Student: The target is a DUF3310 domain-containing protein from an unclassified Mesorhizobium: MTSKQESKWTAFAAKVAAHIRDYVIPQYGDEGEEPAQEYDARDCVEQSKRYLARFGKSQRPGEEHRDLLKAAHWIQKAFDRLPEKRNG

The starting antibody Fv, numbered sequentially along each chain, is: VH: EVQLVESGGGVVQPGGSLRLSCVASGFTFSNSSMNWVRQAPGKGLEWVAFVKRGEKKKYYAESVRGRFTISRDDSKNTVFLQMDSLRPEDTAIYYCAKEPEFVPYTGPLYFLDHWGQGTLVTVSS VL: QSALTQPASVSGSPGQSITISCTGTTSNLGDENDVSWYQQHPGKAPKAIIFDDSMRPSGISNRFSGSKFGNTASLTISGLQAEDEADYYCAAHLPNFRWLFGGGTKVTVL

Folding the sequences together gives this model.
């Protein structure tokens, strides 16, 4: 049985995936094609901060959700690009 | 009172080289990304090169890639543009421009908040 | 690399409002591309007047306003004054820390 917290994360992750499919890939391409593939983890964190800083500056429906989805996507990119995960 | 002062412009023949300097004051230079932007006589603005704050990441316009090299010396508050294999179409006023100092809470702001007065480069026979 | 599209010139009478358009594509002037605007008087360096699509740097009159819809950014100058006569450039921030400028618009005050 999945906890309430895990279920909420799964629902959120589905929204991030839909954002990637519907906006990111059509505009910039997939992994291996996108312009930002040269970004390191620090660059990706900076992009996440950029979208978090925009949060609350909009009055249009859905813009706050979109900023959070963008920030989450950049956090995932930053996580995957960390240089220290090979000790073991 | 942010100031950016370019120097090193002049007249050079095609195929020649020049090195531009931009000395900065009035802000924490090491915390700002720096750009060169040029303007041919009677023409518009064209971005040329970028060097990131605190790092060695550098990017160039396709028209200058392989010929120009941007660099920075944070101990001297100076950004440089080494221009090699110069062509007549490189004739322009070259401006040094800064991005805002990085602020961790608000993330990066992407605009050129201060510009120097420019230095003229003329490439002609 | 193509410039963003701006009208070559725009004119207006003192006290009127004028709008300068700046059009790109979904990949260079979309939701992800922060737009800034620069004013350049003859013989002078450019000066930032709008950043982050619609924000004004300190010291810039509220007669200048910016907006972005779809792939078009707009600069509006209200209460047009003689000192507003200048060239105006839009710029979009691109991936990998690159910049793309518009071709520039000469504003004439009649």

Tutor: All structures and outcomes here come from computation, not from experiment.

Student: What does heavy F102Y do, in CDR-H3?

Tutor: The phenylalanine rests against target E46. With tyrosine, predicted affinity rises, and this mutant becomes the current lead. The ring keeps that contact and adds a hydrogen bond to target K49, so the hydroxyl probably explains the gain.

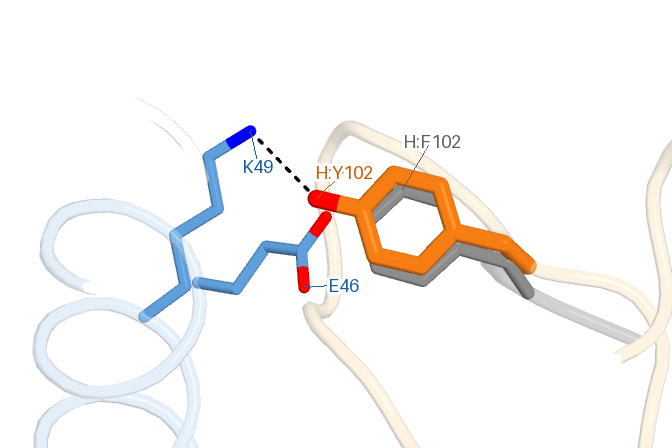
Heavy F102Y beside target E46 and K49, with the old side chain gray, the new one orange and the target's residues blue. Each close-up shows one of several predicted models, with close polar atoms joined by dashes; the description keeps to bonds found in a majority of the models.

Student: And heavy Y110R + light S27G + light D31L?

Tutor: Heavy Y110, in CDR-H3, hydrogen-bonds to target Q47 and lies against R50. In CDR-L1, light S27 grazes target Q27, while light D31 forms salt bridges with target R54 and K70. The mutant underperforms badly in silico. No reliable binding mode emerges, though placing arginine near target R50 and removing an acid could both hurt.

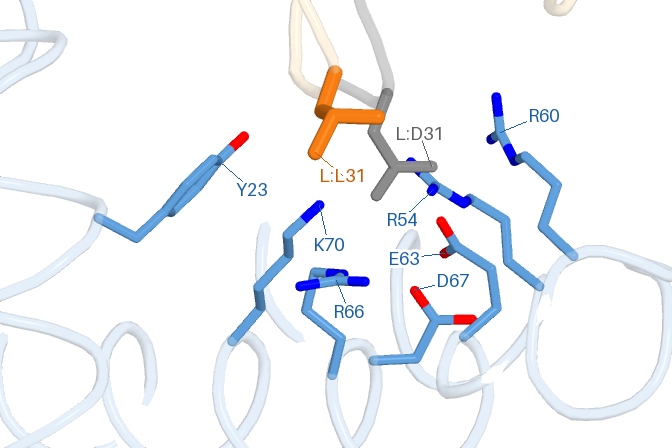
Light D31L with target residues including R54 and K70.

Student: What about heavy N31D + heavy Y110L + light P95L?

Tutor: Heavy N31, in CDR-H1, has no steady contact; heavy Y110 meets target Q47 and R50; light P95, in CDR-L3, touches target Y28 and P35. The predicted gain is large, and all three replacements enter the current lead. Heavy D31 stays unengaged, and heavy L110 keeps only the R50 contact. Light L95 retains proline's partners and adds a backbone hydrogen bond with target A36, although this mutant alone cannot assign credit.

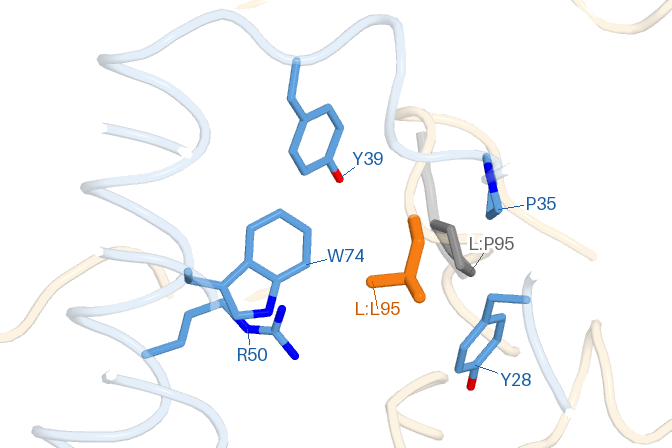
Light P95L with target Y28, P35, Y39, R50 and W74.

Student: How does heavy Y102K + light R56S + light L94E fare?

Tutor: Heavy Y102 engages target E46 and K49. Light R56, in CDR-L2, skims target Q59, and light L94, in CDR-L3, skims P35. Predicted affinity falls steeply. The complex is too uncertain to show which replacement is responsible.

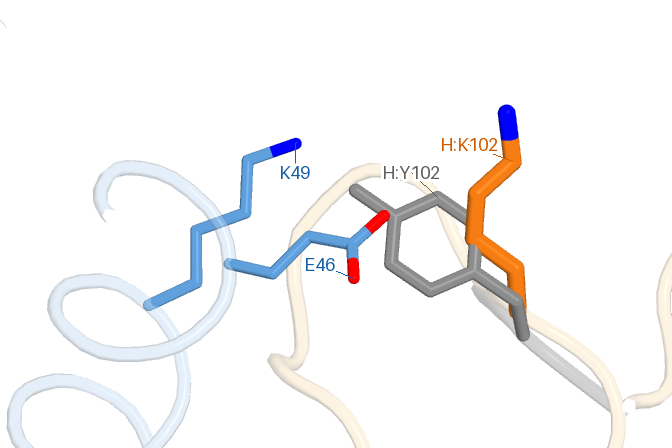
Heavy Y102K near target E46 and K49.

Student: And light L95P by itself?

Tutor: The leucine contacts target Y28 and P35 and bonds to the A36 backbone. Restoring proline brings a large predicted loss. Of those partners only Y28 remains, and light D31 and E32 lose their backbone bonds to it. This isolates leucine's value: proline has no amide hydrogen to donate, and its rigidity may also unsettle the neighboring loop.

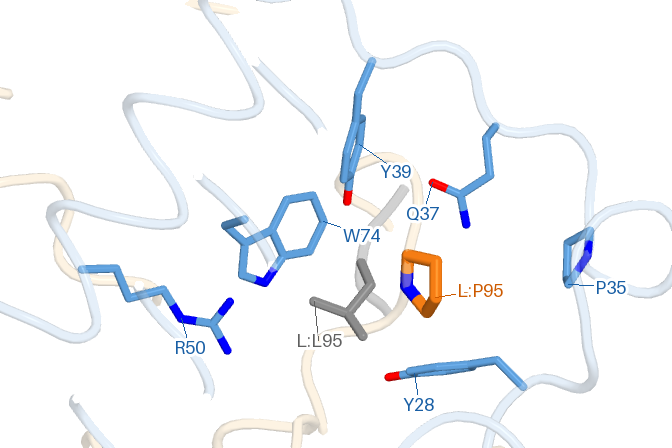
Light L95P among target residues including Y28 and P35.

Student: What happens with heavy T106W + heavy G107W + light N96I?

Tutor: In CDR-H3, heavy T106 brushes target K49 and A53, and heavy G107 brushes K49. Light N96, in CDR-L3, sits against target P35. This one falls far short of the current lead in silico, with no dependable placement. Adjacent tryptophans may crowd the loop, but that is conjecture.

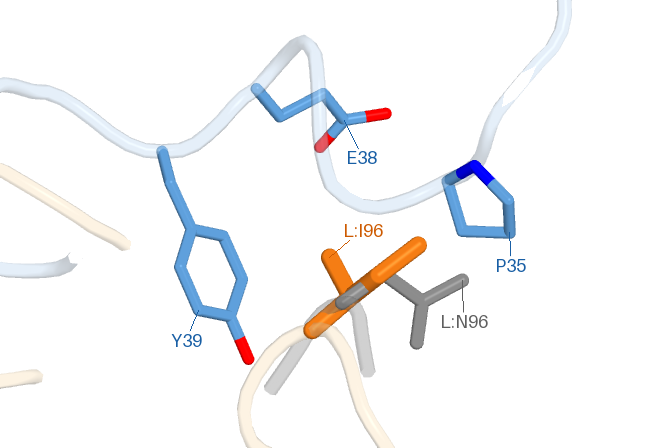
Light N96I near target P35, E38 and Y39.

Student: Take heavy K56H + light G30R + light D31T.

Tutor: Heavy K56, in CDR-H2, has no lasting contact, and light G30 just reaches target Q27 and Y28. Light D31 now bonds to both through its backbone and pairs with target R66 and K70. Predicted affinity drops sharply. Light R30 leans on Q27 and Y28, but light T31 only hydrogen-bonds to target Y23, and light E32 loses its bonds to target Y51 and W74. A more positive CDR-L1 probably suits this basic patch poorly.

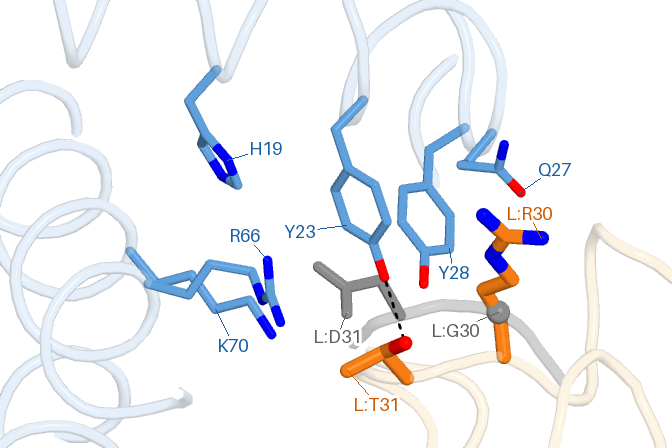
Light D31T + light G30R with target residues including Y23, Q27, Y28, R66 and K70.

Student: What of heavy S33A + light L95P + light W99Y?

Tutor: Light L95 holds target Y28, P35 and A36; neither heavy S33 in CDR-H1 nor light W99 in CDR-L3 touches the target consistently. The result is a large predicted loss. The alanine and tyrosine stay unengaged, while proline again keeps only Y28, which could suffice to explain it.

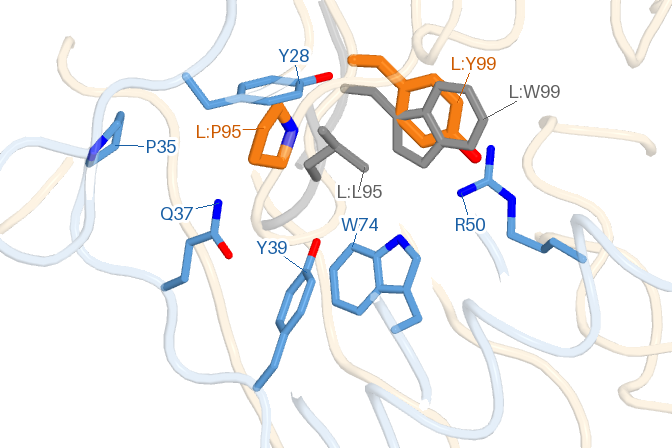
Light L95P + light W99Y with target residues including Y28 and P35.

Student: And light D34Y + light D52S + light R56N?

Tutor: Light D34, in CDR-L1, forms salt bridges with target R50 and R54. In CDR-L2, light D52 grazes target R54 and R60, and light R56 grazes Q59. The mutant markedly underperforms in silico. Tyrosine touches both arginines without balancing their charge, and the other replacements make no steady contact. The lost salt bridges are a likely cause.

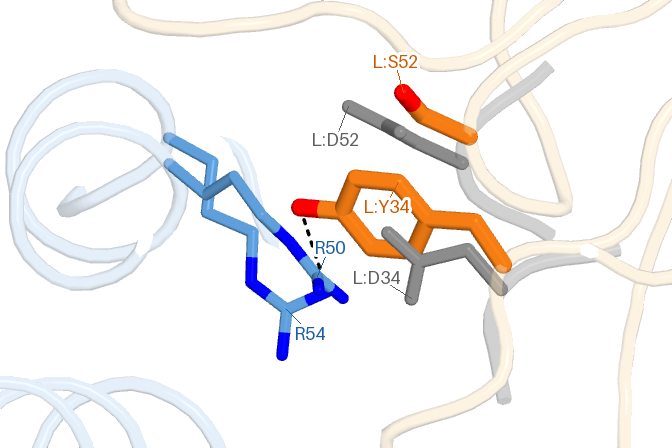
Light D34Y + light D52S near target R50 and R54.

Student: How about heavy Y102W + heavy G107Q + heavy P108E?

Tutor: Within CDR-H3, Y102 meets target E46 and K49, G107 skims K49, and P108 nestles against E46 and R50. Predicted affinity falls a long way. Heavy W102 bonds to E46 and heavy Q107 touches target A53, but heavy E108 puts a negative charge beside E46. The antibody shifts, and heavy K52 and R53 lose their salt bridges to E46. Repulsion plausibly contributes.

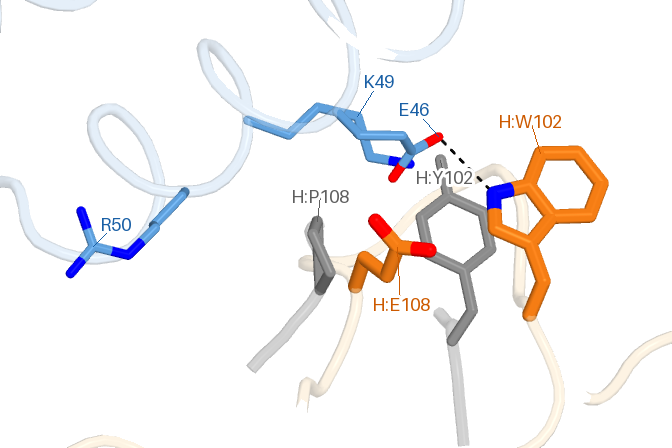
Heavy Y102W + heavy P108E with target E46, K49 and R50.

Student: What does heavy Y102R do alone?

Tutor: Tyrosine rests on target E46 and bonds to K49. Predicted affinity is essentially unchanged, so the current lead stays. Arginine forms a salt bridge with E46 but sits near the like-charged K49, and heavy K52 loses its own bridge to E46. These effects seem to cancel.

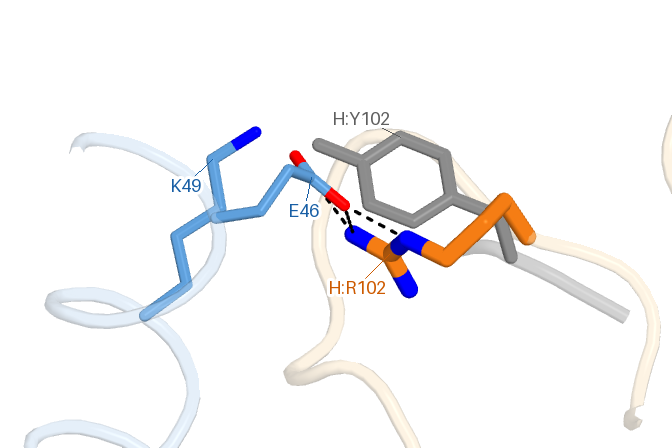
Heavy Y102R beside target E46 and K49.

Student: And light T26W + light D34Q + light L95V?

Tutor: Light T26, in CDR-L1, touches target Q27; light D34 pairs with target R50 and R54; light L95 engages target Y28, P35 and A36. A large predicted loss follows. Tryptophan adds a backbone bond to Q27, but glutamine gives only a neutral contact with R50. Valine keeps the A36 bond while trading Y28 and P35 for target Y39 and W74. Lost charge or altered packing could be responsible.

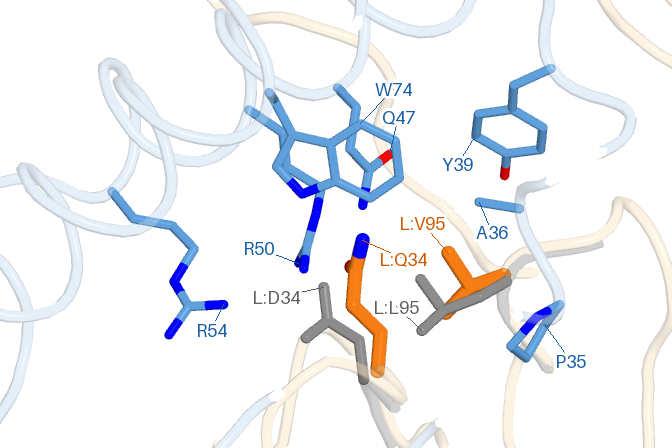
Light L95V + light D34Q with target residues including A36, Y39, R50, R54 and W74.

Student: What about heavy K57E + heavy P108R + heavy L110F?

Tutor: Heavy K57, in CDR-H2, forms salt bridges with target D40 and D43. Heavy P108 touches target E46 and R50, and heavy L110 also touches R50. In silico, the mutant underperforms severely. No trustworthy complex appears, but an acid facing acids and an arginine near R50 would both be expected to repel.

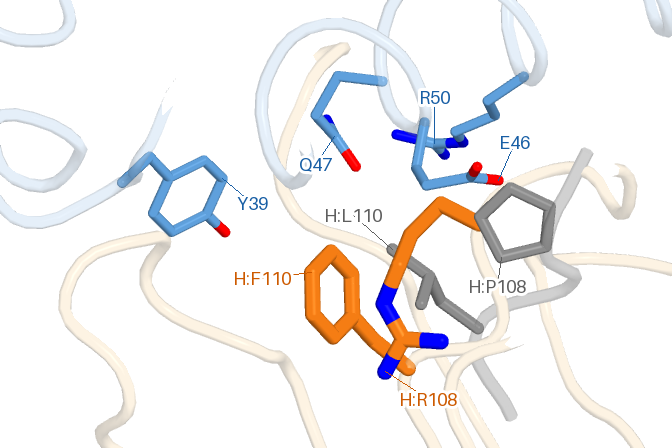
Heavy P108R + heavy L110F with target Y39, E46, Q47 and R50.

Student: How does light T26S + light N96D + light R98F compare?

Tutor: Light T26 contacts target Q27, light N96 contacts P35, and light R98, in CDR-L3, pairs with target E38. Predicted affinity plunges. The placement is unresolved, though swapping a base for a neutral ring while adding an acid near E38 may be costly.

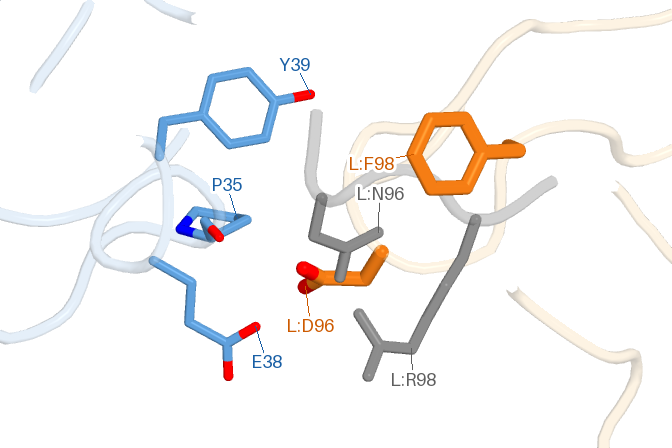
Light N96D + light R98F near target P35, E38 and Y39.

Student: And heavy Y102F + light L95P + light W99Y?

Tutor: Heavy Y102 meets target E46 and K49, light L95 meets target Y28, P35 and A36, and light W99 has no stable partner. The predicted loss is large. There is no credible structure to inspect, but the mutant undoes two replacements that each proved favorable in single comparisons.

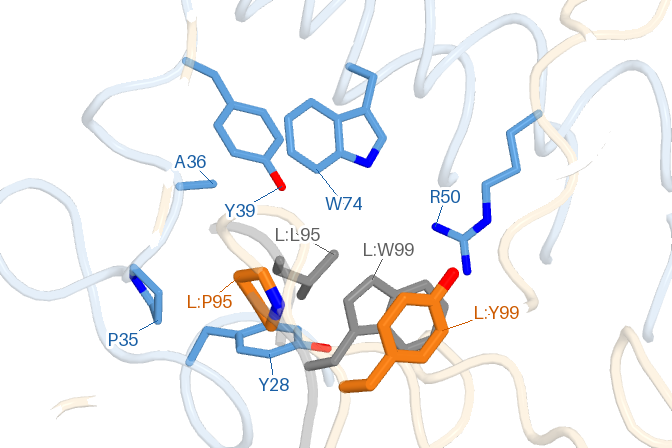
Light L95P + light W99Y with target residues including Y28, P35 and A36.

Student: What does heavy P104D + heavy T106R + light D52Q do?

Tutor: Heavy P104, in CDR-H3, bonds to target K49 through its backbone. Heavy T106 brushes target K49 and A53, and light D52 brushes target R54 and R60. The mutant outperforms the current lead in silico and replaces it. Heavy D104 keeps the backbone bond and adds a salt bridge to K49, light Q52 settles against R54, and heavy R106 remains peripheral. The salt bridge is a plausible contributor, but no replacement is isolated.

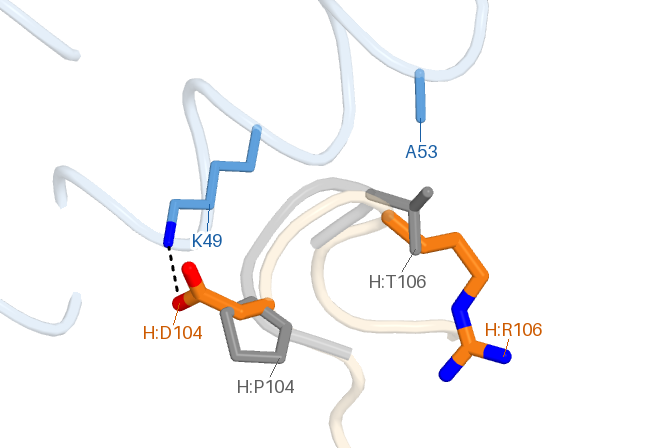
Heavy T106R + heavy P104D near target K49 and A53.

Student: Which design is best overall?

Tutor: That last mutant, with a large predicted gain over the start. It carries heavy N31D + F102Y + P104D + T106R + Y110L and light D52Q + P95L: VH: EVQLVESGGGVVQPGGSLRLSCVASGFTFSDSSMNWVRQAPGKGLEWVAFVKRGEKKKYYAESVRGRFTISRDDSKNTVFLQMDSLRPEDTAIYYCAKEPEYVDYRGPLLFLDHWGQGTLVTVSS VL: QSALTQPASVSGSPGQSITISCTGTTSNLGDENDVSWYQQHPGKAPKAIIFQDSMRPSGISNRFSGSKFGNTASLTISGLQAEDEADYYCAAHLLNFRWLFGGGTKVTVL

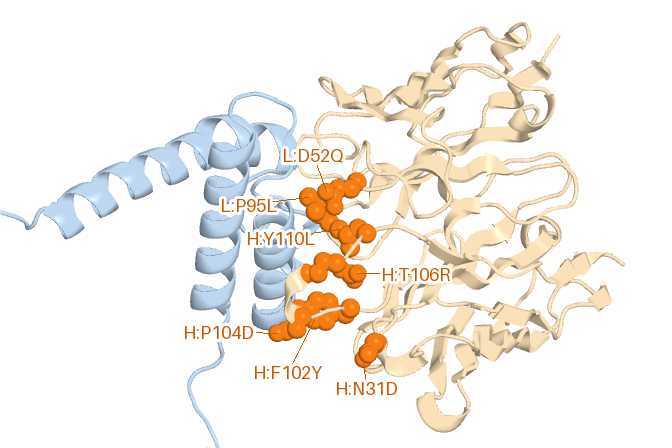
The final complex, with the target pale blue, the binder pale orange and side chains that differ from the start as orange spheres.

Student: So what does this target want from a binder?

Tutor: The predictions favor matching charges patch by patch. Bases at heavy 52, 53 and 57 and light 98 meet target E38, D40, D43 and E46. Acids at light 31 and 34 and heavy 104 meet target K70, R50, R54 and K49, while light E32 and N33 hydrogen-bond around target Y28. Nonpolar heavy P108 and L110 rest against target R50, and light F97 against Y39.

The firmest evidence supports leucine at light 95, beside target Y28, P35 and A36, and tyrosine at heavy 102, spanning target E46 and K49, where arginine does about as well. Above all, the predictions argue against proline at light 95. They also discourage stripping the CDR-L1 acids, charging heavy 108 or reversing the charge at heavy 57, though those warnings rest on combined replacements.